# Fitting a nanobody to ribosomal protein uL22

A phenylalanine offers its flat, greasy ring from a helix of our target, large ribosomal subunit protein uL22. Small side chains and a glutamate share that helix, with an arginine close by. All structures and binding effects here were model predictions, and experiments might disagree.

The target: MTARIDDTAAEENPRAVARARFVRVTPMKARRVVELIKGRSASEALAVLQFAPQAASGPVSKVLASAVANAENNLSLDPDTLWVHRAYVDEGPTLKRFRPRAQGRAYRIRKRTSHITVEVESRPKKVASKSKSQKGSAR

The starting nanobody: QVQLQESGGGLVQPGGSLRLSCAASGSISSDYLMGWYRQAPGKQREPVAISITVDETEYAEPVKGRFTISRDNAQNKVYLQMNSLKPEDTAVYYCWLLERGGKEKSWGQGTQVTVSS

Numbering ran sequentially along each chain, without an antibody scheme. In the starting model, the binder's framework and CDR2 covered that phenylalanine, the target's F51, while CDR1 and CDR3 met the target's E44. Each trial altered the best binder so far, the parent.

## L98R and R100S

We began in CDR3, where the binder's L98 rested on the target's S43, and its R100 formed a salt bridge with the target's E44, near the like-charged R40. Owing to these swaps, the complex was predicted to weaken. No reliable pose emerged. Burying one charge while removing another's salt bridge may have been costly.

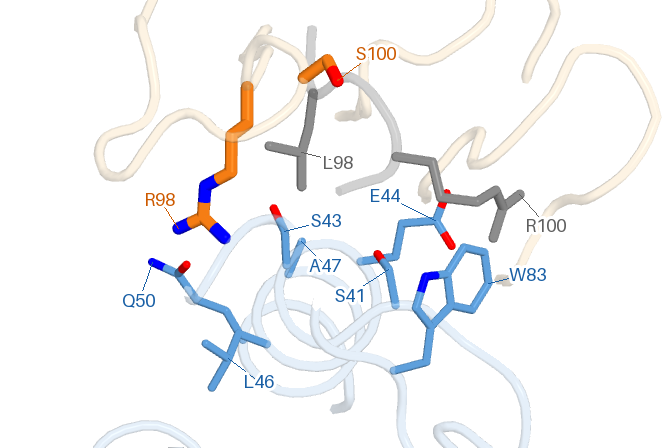
L98R and R100S near the target's S43 and E44, with old side chains gray, new ones orange and target residues blue. The close-ups each come from a single predicted structure, whose polar contacts are dashed; the description keeps to bonds found in a majority of the models.

## L98F

Here the binder's leucine against target S43 became a phenylalanine. Adding the ring was expected to loosen binding. The model could not place this binder confidently, leaving the cause unclear.

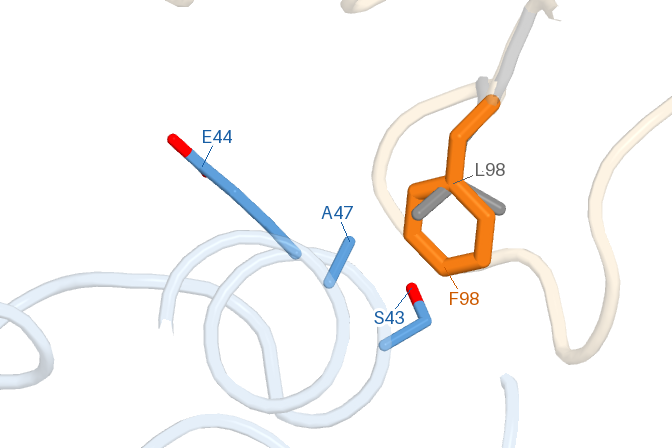
L98F laid onto the earlier pose, beside the target's S43, E44 and A47.

## I52W and L98F

The same ring was paired with tryptophan at CDR2's I52, which had touched the target's V48. Following both swaps, the binder was predicted to hold less tightly. Its placement was uncertain, and since L98F had already lost ground alone, we learned little about tryptophan.

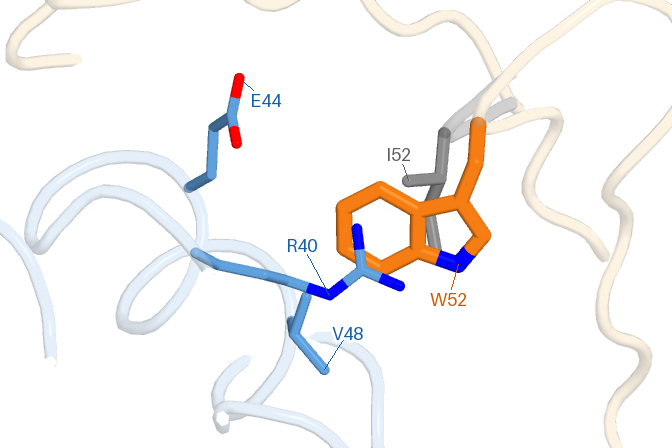
I52W with the target's R40, E44 and V48.

## I50L and R100G

The binder's I50, in CDR2, lay against target V48 and F51, while its R100 paired with target E44. According to the prediction, these swaps made it worse at holding on. No convincing pose remained. Either the relocated branch or the missing salt bridge could have mattered, and the start stayed the parent.

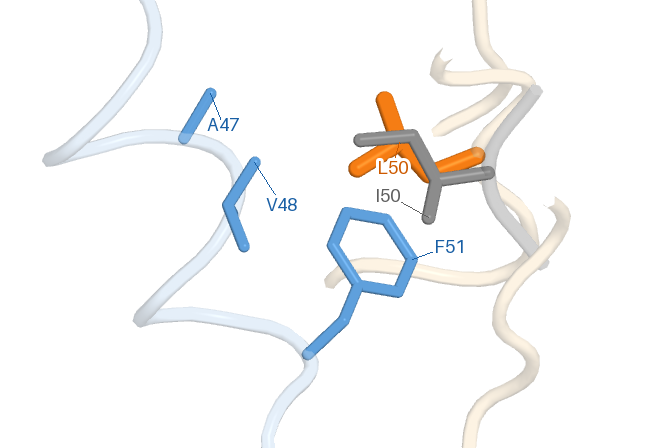
I50L with the target's A47, V48 and F51.

## E58L and G102A

CDR2's E58 only grazed the target's L36 and F51, and CDR3's G102 hydrogen-bonded through its backbone to target S43. With these swaps, the modelled complex strengthened, and both were carried forward.

L58 settled against the target's F51, and A102 kept the backbone bond. The binder's Y37 lost its hydrogen bond to target Q50, and its W96 left F51. Leucine plausibly suited this greasy patch better than a carboxylate, though the trial did not separate the swaps.

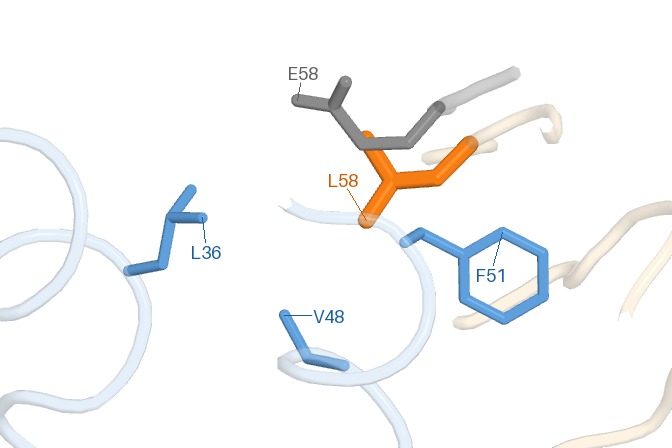
E58L with the target's L36, V48 and F51.

## I52L and A102I

The binder's I52 touched target V48, and its A102 made that backbone bond to target S43. Introducing leucine and isoleucine was expected to make binding far weaker. The model found no dependable pose. A branched side chain may have strained the CDR3 turn, but I52L could equally have been responsible.

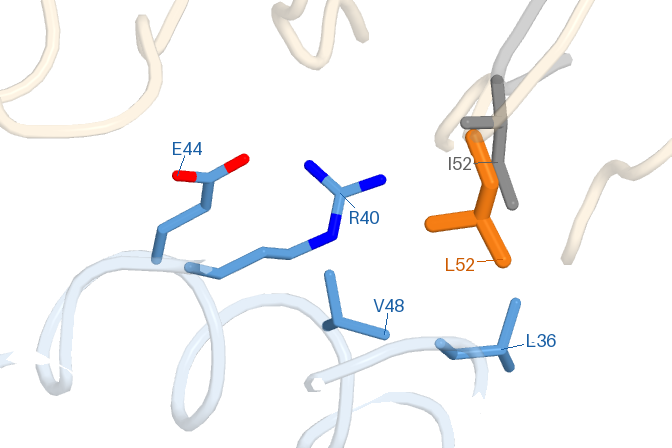
I52L with the target's L36, R40, E44 and V48.

## L98R and G101D

In the parent, both CDR3 residues met the target's S43, L98 by its side chain and G101 by a backbone hydrogen bond. After these swaps, the binder was predicted to grip far less tightly. The pose became uncertain. Aspartate may have been unwelcome near the target's E44, although arginine at 98 was also suspect.

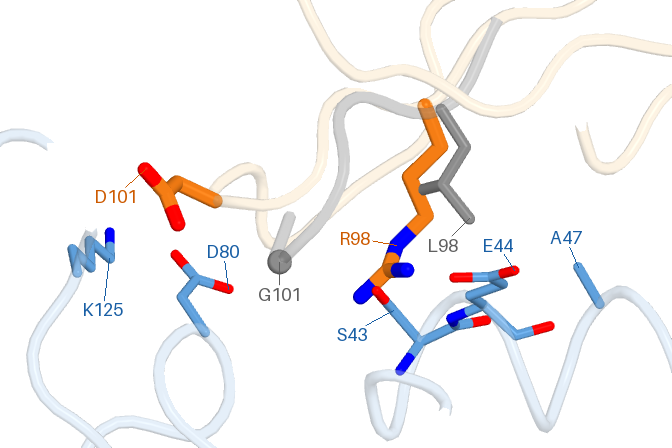
L98R and G101D laid onto the earlier pose, near the target's S43, E44 and D80.

## R100H

The binder's R100 was now salt-bridged to the target's E44 and leaning on its W83. By the prediction, histidine here made the binder far better at holding the target, and this became the parent.

H100 hydrogen-bonded to E44 and packed against both E44 and W83. The binder's P47 also regained target Q50, and its W96 regained F51. A compact, mostly neutral ring probably satisfied the glutamate without bringing positive charge near the target's R40.

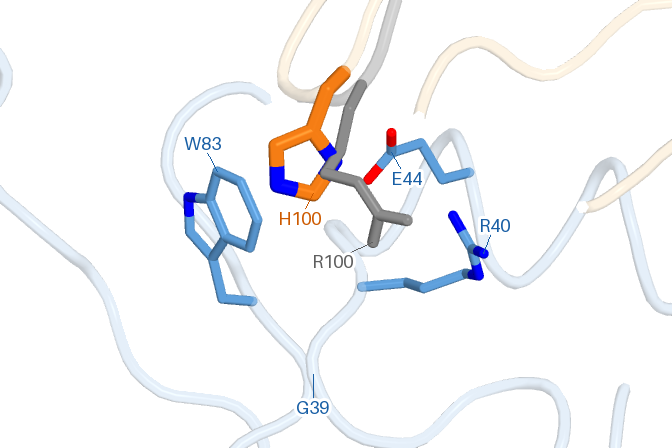
R100H, with the old binder laid onto the new pose, near the target's R40, E44 and W83.

## L98F and K105P

By now the binder's L98 rested on target E44, while CDR3's K105 just brushed target A47. Owing to this pair, the complex was computed to strengthen, and both swaps were kept.

F98 spread across the target's S43, E44 and A47, whereas P105 made no lasting contact. The binder's Y37 recovered its bond to target Q50, L58 reached target L36, W96 moved from target F51 to A47, and I52 left target V48. Remember that L98F alone had hurt the starting design. Perhaps the intervening swaps made room for it, or proline stiffened the loop helpfully.

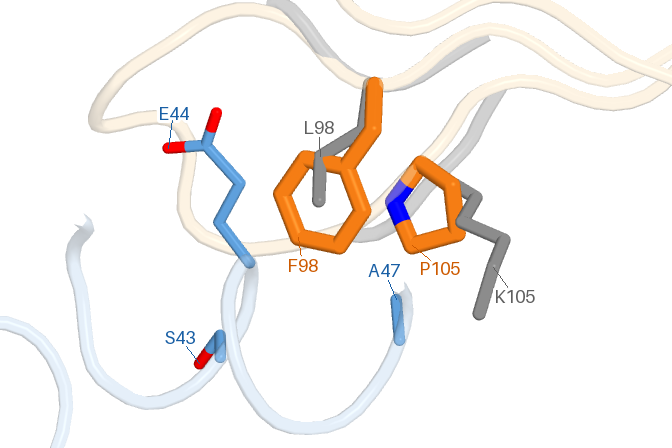
L98F and K105P with the target's S43, E44 and A47.

## A102G

The binder's A102 by then only skimmed the target's S41 and S43. Restoring glycine was expected to leave binding about the same, so the parent stood. Glycine skimmed the same residues, and the binder's W96 regained target F51. The methyl group seemed dispensable here, hinting that E58L had driven the earlier paired gain.

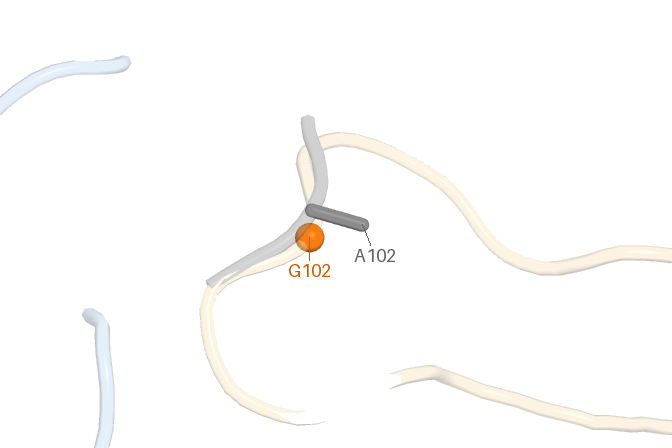
A102G, with no target residue close enough to draw.

## L33V and E56D

CDR1's L33 lay across the target's E44 and V48, and CDR2's E56 scarcely reached target L36. Following these two shortenings, the binder was predicted to hold far less tightly.

The pose shifted, with V33 on the target's A47 and D56 salt-bridged to its R40. The binder's Y37 and P47 lost their contacts with target Q50. The new ion pair apparently could not compensate for the rearrangement.

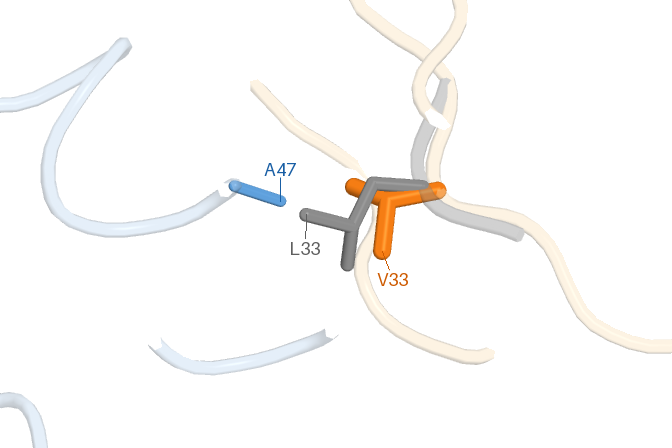
L33V, with the old binder laid onto the new pose, beside the target's A47.

## S29P

CDR1's S29 had no persistent contact with the target. According to the prediction, proline made the binder neither better nor worse, and it was not kept. It too stayed clear of the target, which probably explained the indifference, though the binder's W96 picked up target F51.

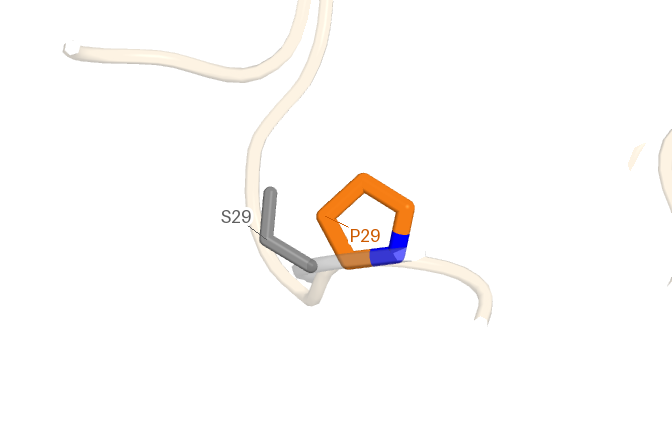
S29P, with no target residue close enough to draw.

## F98K and K103R

The binder's F98 covered target S43, E44 and A47, and its K103 formed a salt bridge with target D80. With both swaps, the modelled complex weakened greatly. No trustworthy pose was found. Arginine preserved the charge at 103, so suspicion leaned toward lysine at 98, where arginine had also accompanied losses.

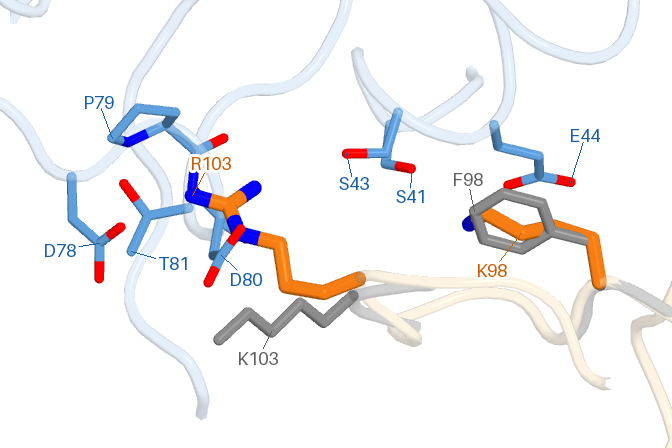
F98K and K103R laid onto the earlier pose, near the target's S43, E44 and D80.

## L33N

This swap changed only the binder's leucine over target E44 and V48. Adding asparagine was expected to make binding far weaker. The model lost any firm placement. Since the two side chains are similar in size, the site probably wanted leucine's hydrocarbon surface.

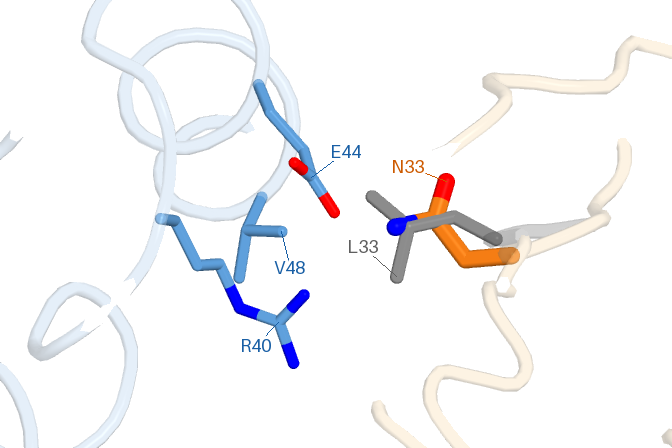
L33N laid onto the earlier pose, with the target's R40, E44 and V48.

## F98L and G101I

The binder's F98 spanned target S43, E44 and A47, and G101 now bonded through its backbone to E44. After these swaps, predicted binding was far looser.

In a shifted pose, I101 nestled among the target's A42, S43, L46, V68 and P79, while L98 hardly reached S43. The binder's H100 lost its bond to E44 and its contact with target W83, and K103 no longer packed on target D80. The new greasy contact seemed to come at the expense of the loop's existing ones.

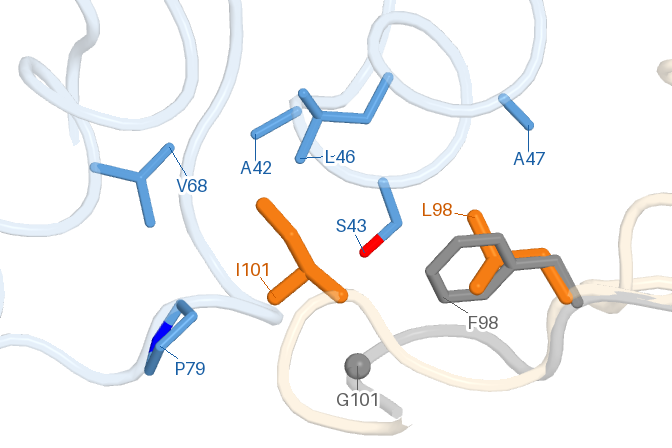
G101I and F98L, with the old binder laid onto the new pose, near the target's S43, L46, V68 and P79.

## L33F and F98Y

The binder's L33 and F98 shared the target's E44, flanked by its V48 on one side and S43 and A47 on the other. By the prediction, enlarging both made the binder far worse at holding on. No clear pose survived, and crowding against the helix was one possible cause.

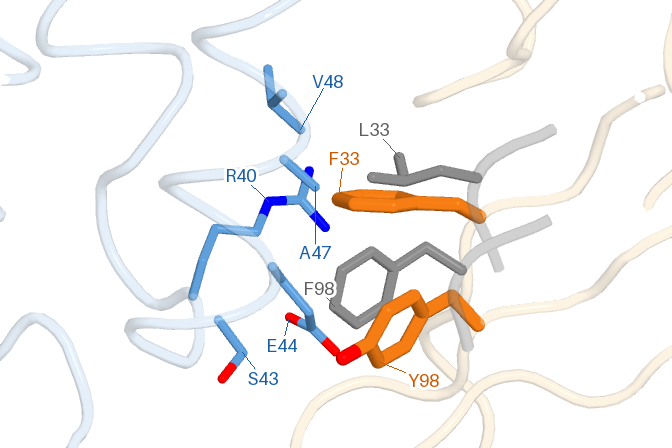
F98Y and L33F with the target's S43, E44, A47 and V48.

## L33Y and H100N

The binder's L33 touched target E44 and V48, while its H100 engaged target E44 and W83. Owing to these swaps, the complex was predicted to weaken sharply.

The pose moved. Y33 lay along the target's S43, E44 and A47, bonding to E44's backbone, and N100 bonded to S43. The binder's F98 and G101 lost their contacts with E44. Either swap could have unsettled the arrangement around that glutamate.

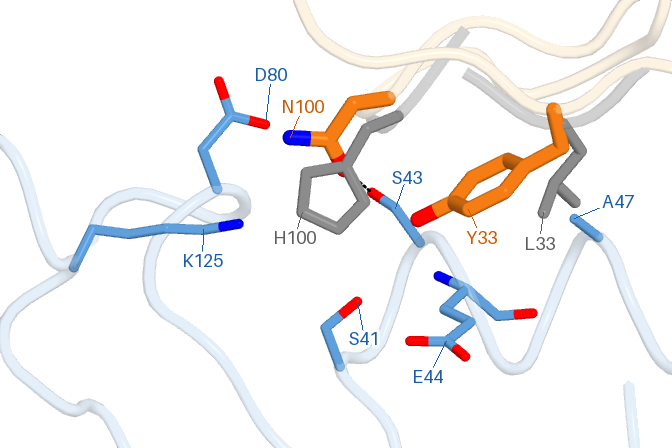
L33Y and H100N, with the old binder laid onto the new pose, near the target's S43, E44 and A47.

## What the target asked for

The best design carried E58L, L98F, R100H, A102 from G102A, and K105P. Its predicted binding was far better than the start's, with moderate confidence in the interface.

Its sequence: QVQLQESGGGLVQPGGSLRLSCAASGSISSDYLMGWYRQAPGKQREPVAISITVDETLYAEPVKGRFTISRDNAQNKVYLQMNSLKPEDTAVYYCWLFEHGAKEPSWGQGTQVTVSS

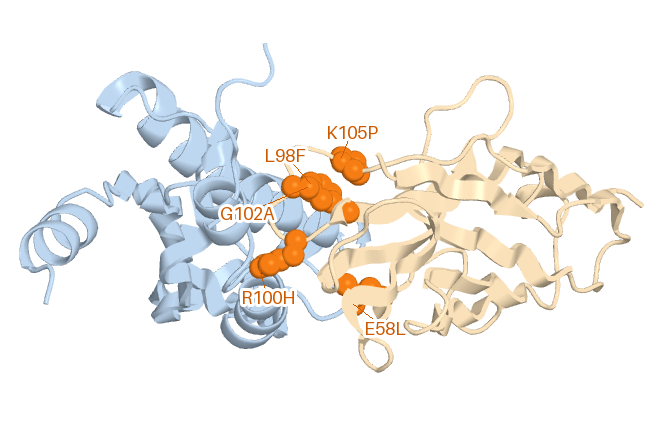
The final complex, with the target pale blue, the binder pale orange and side chains differing from the start as orange spheres.

The predictions favored surrounding the target's E44 with binder residues: leucine at 33, a hydrogen-bonding histidine at 100 that also reached target W83, and glycine's backbone at 101. Phenylalanine at 98 joined them, though it was favored only in the later background, together with P105.

Around the target's F51, the models favored a hydrophobic cover from the binder's Y37, P47, I50 and L58, with Y37 also bonding to target Q50. The binder's K103 supplied a positive partner for target D80, while positions 29 and 102 tolerated the small changes tried alone.

The predictions argued against asparagine at binder position 33. More tentatively, because those swaps came in pairs, they disfavored resizing L33, placing positive charge at 98, or replacing G101. New contacts were not worth having when they came with a shifted pose and the loss of established ones.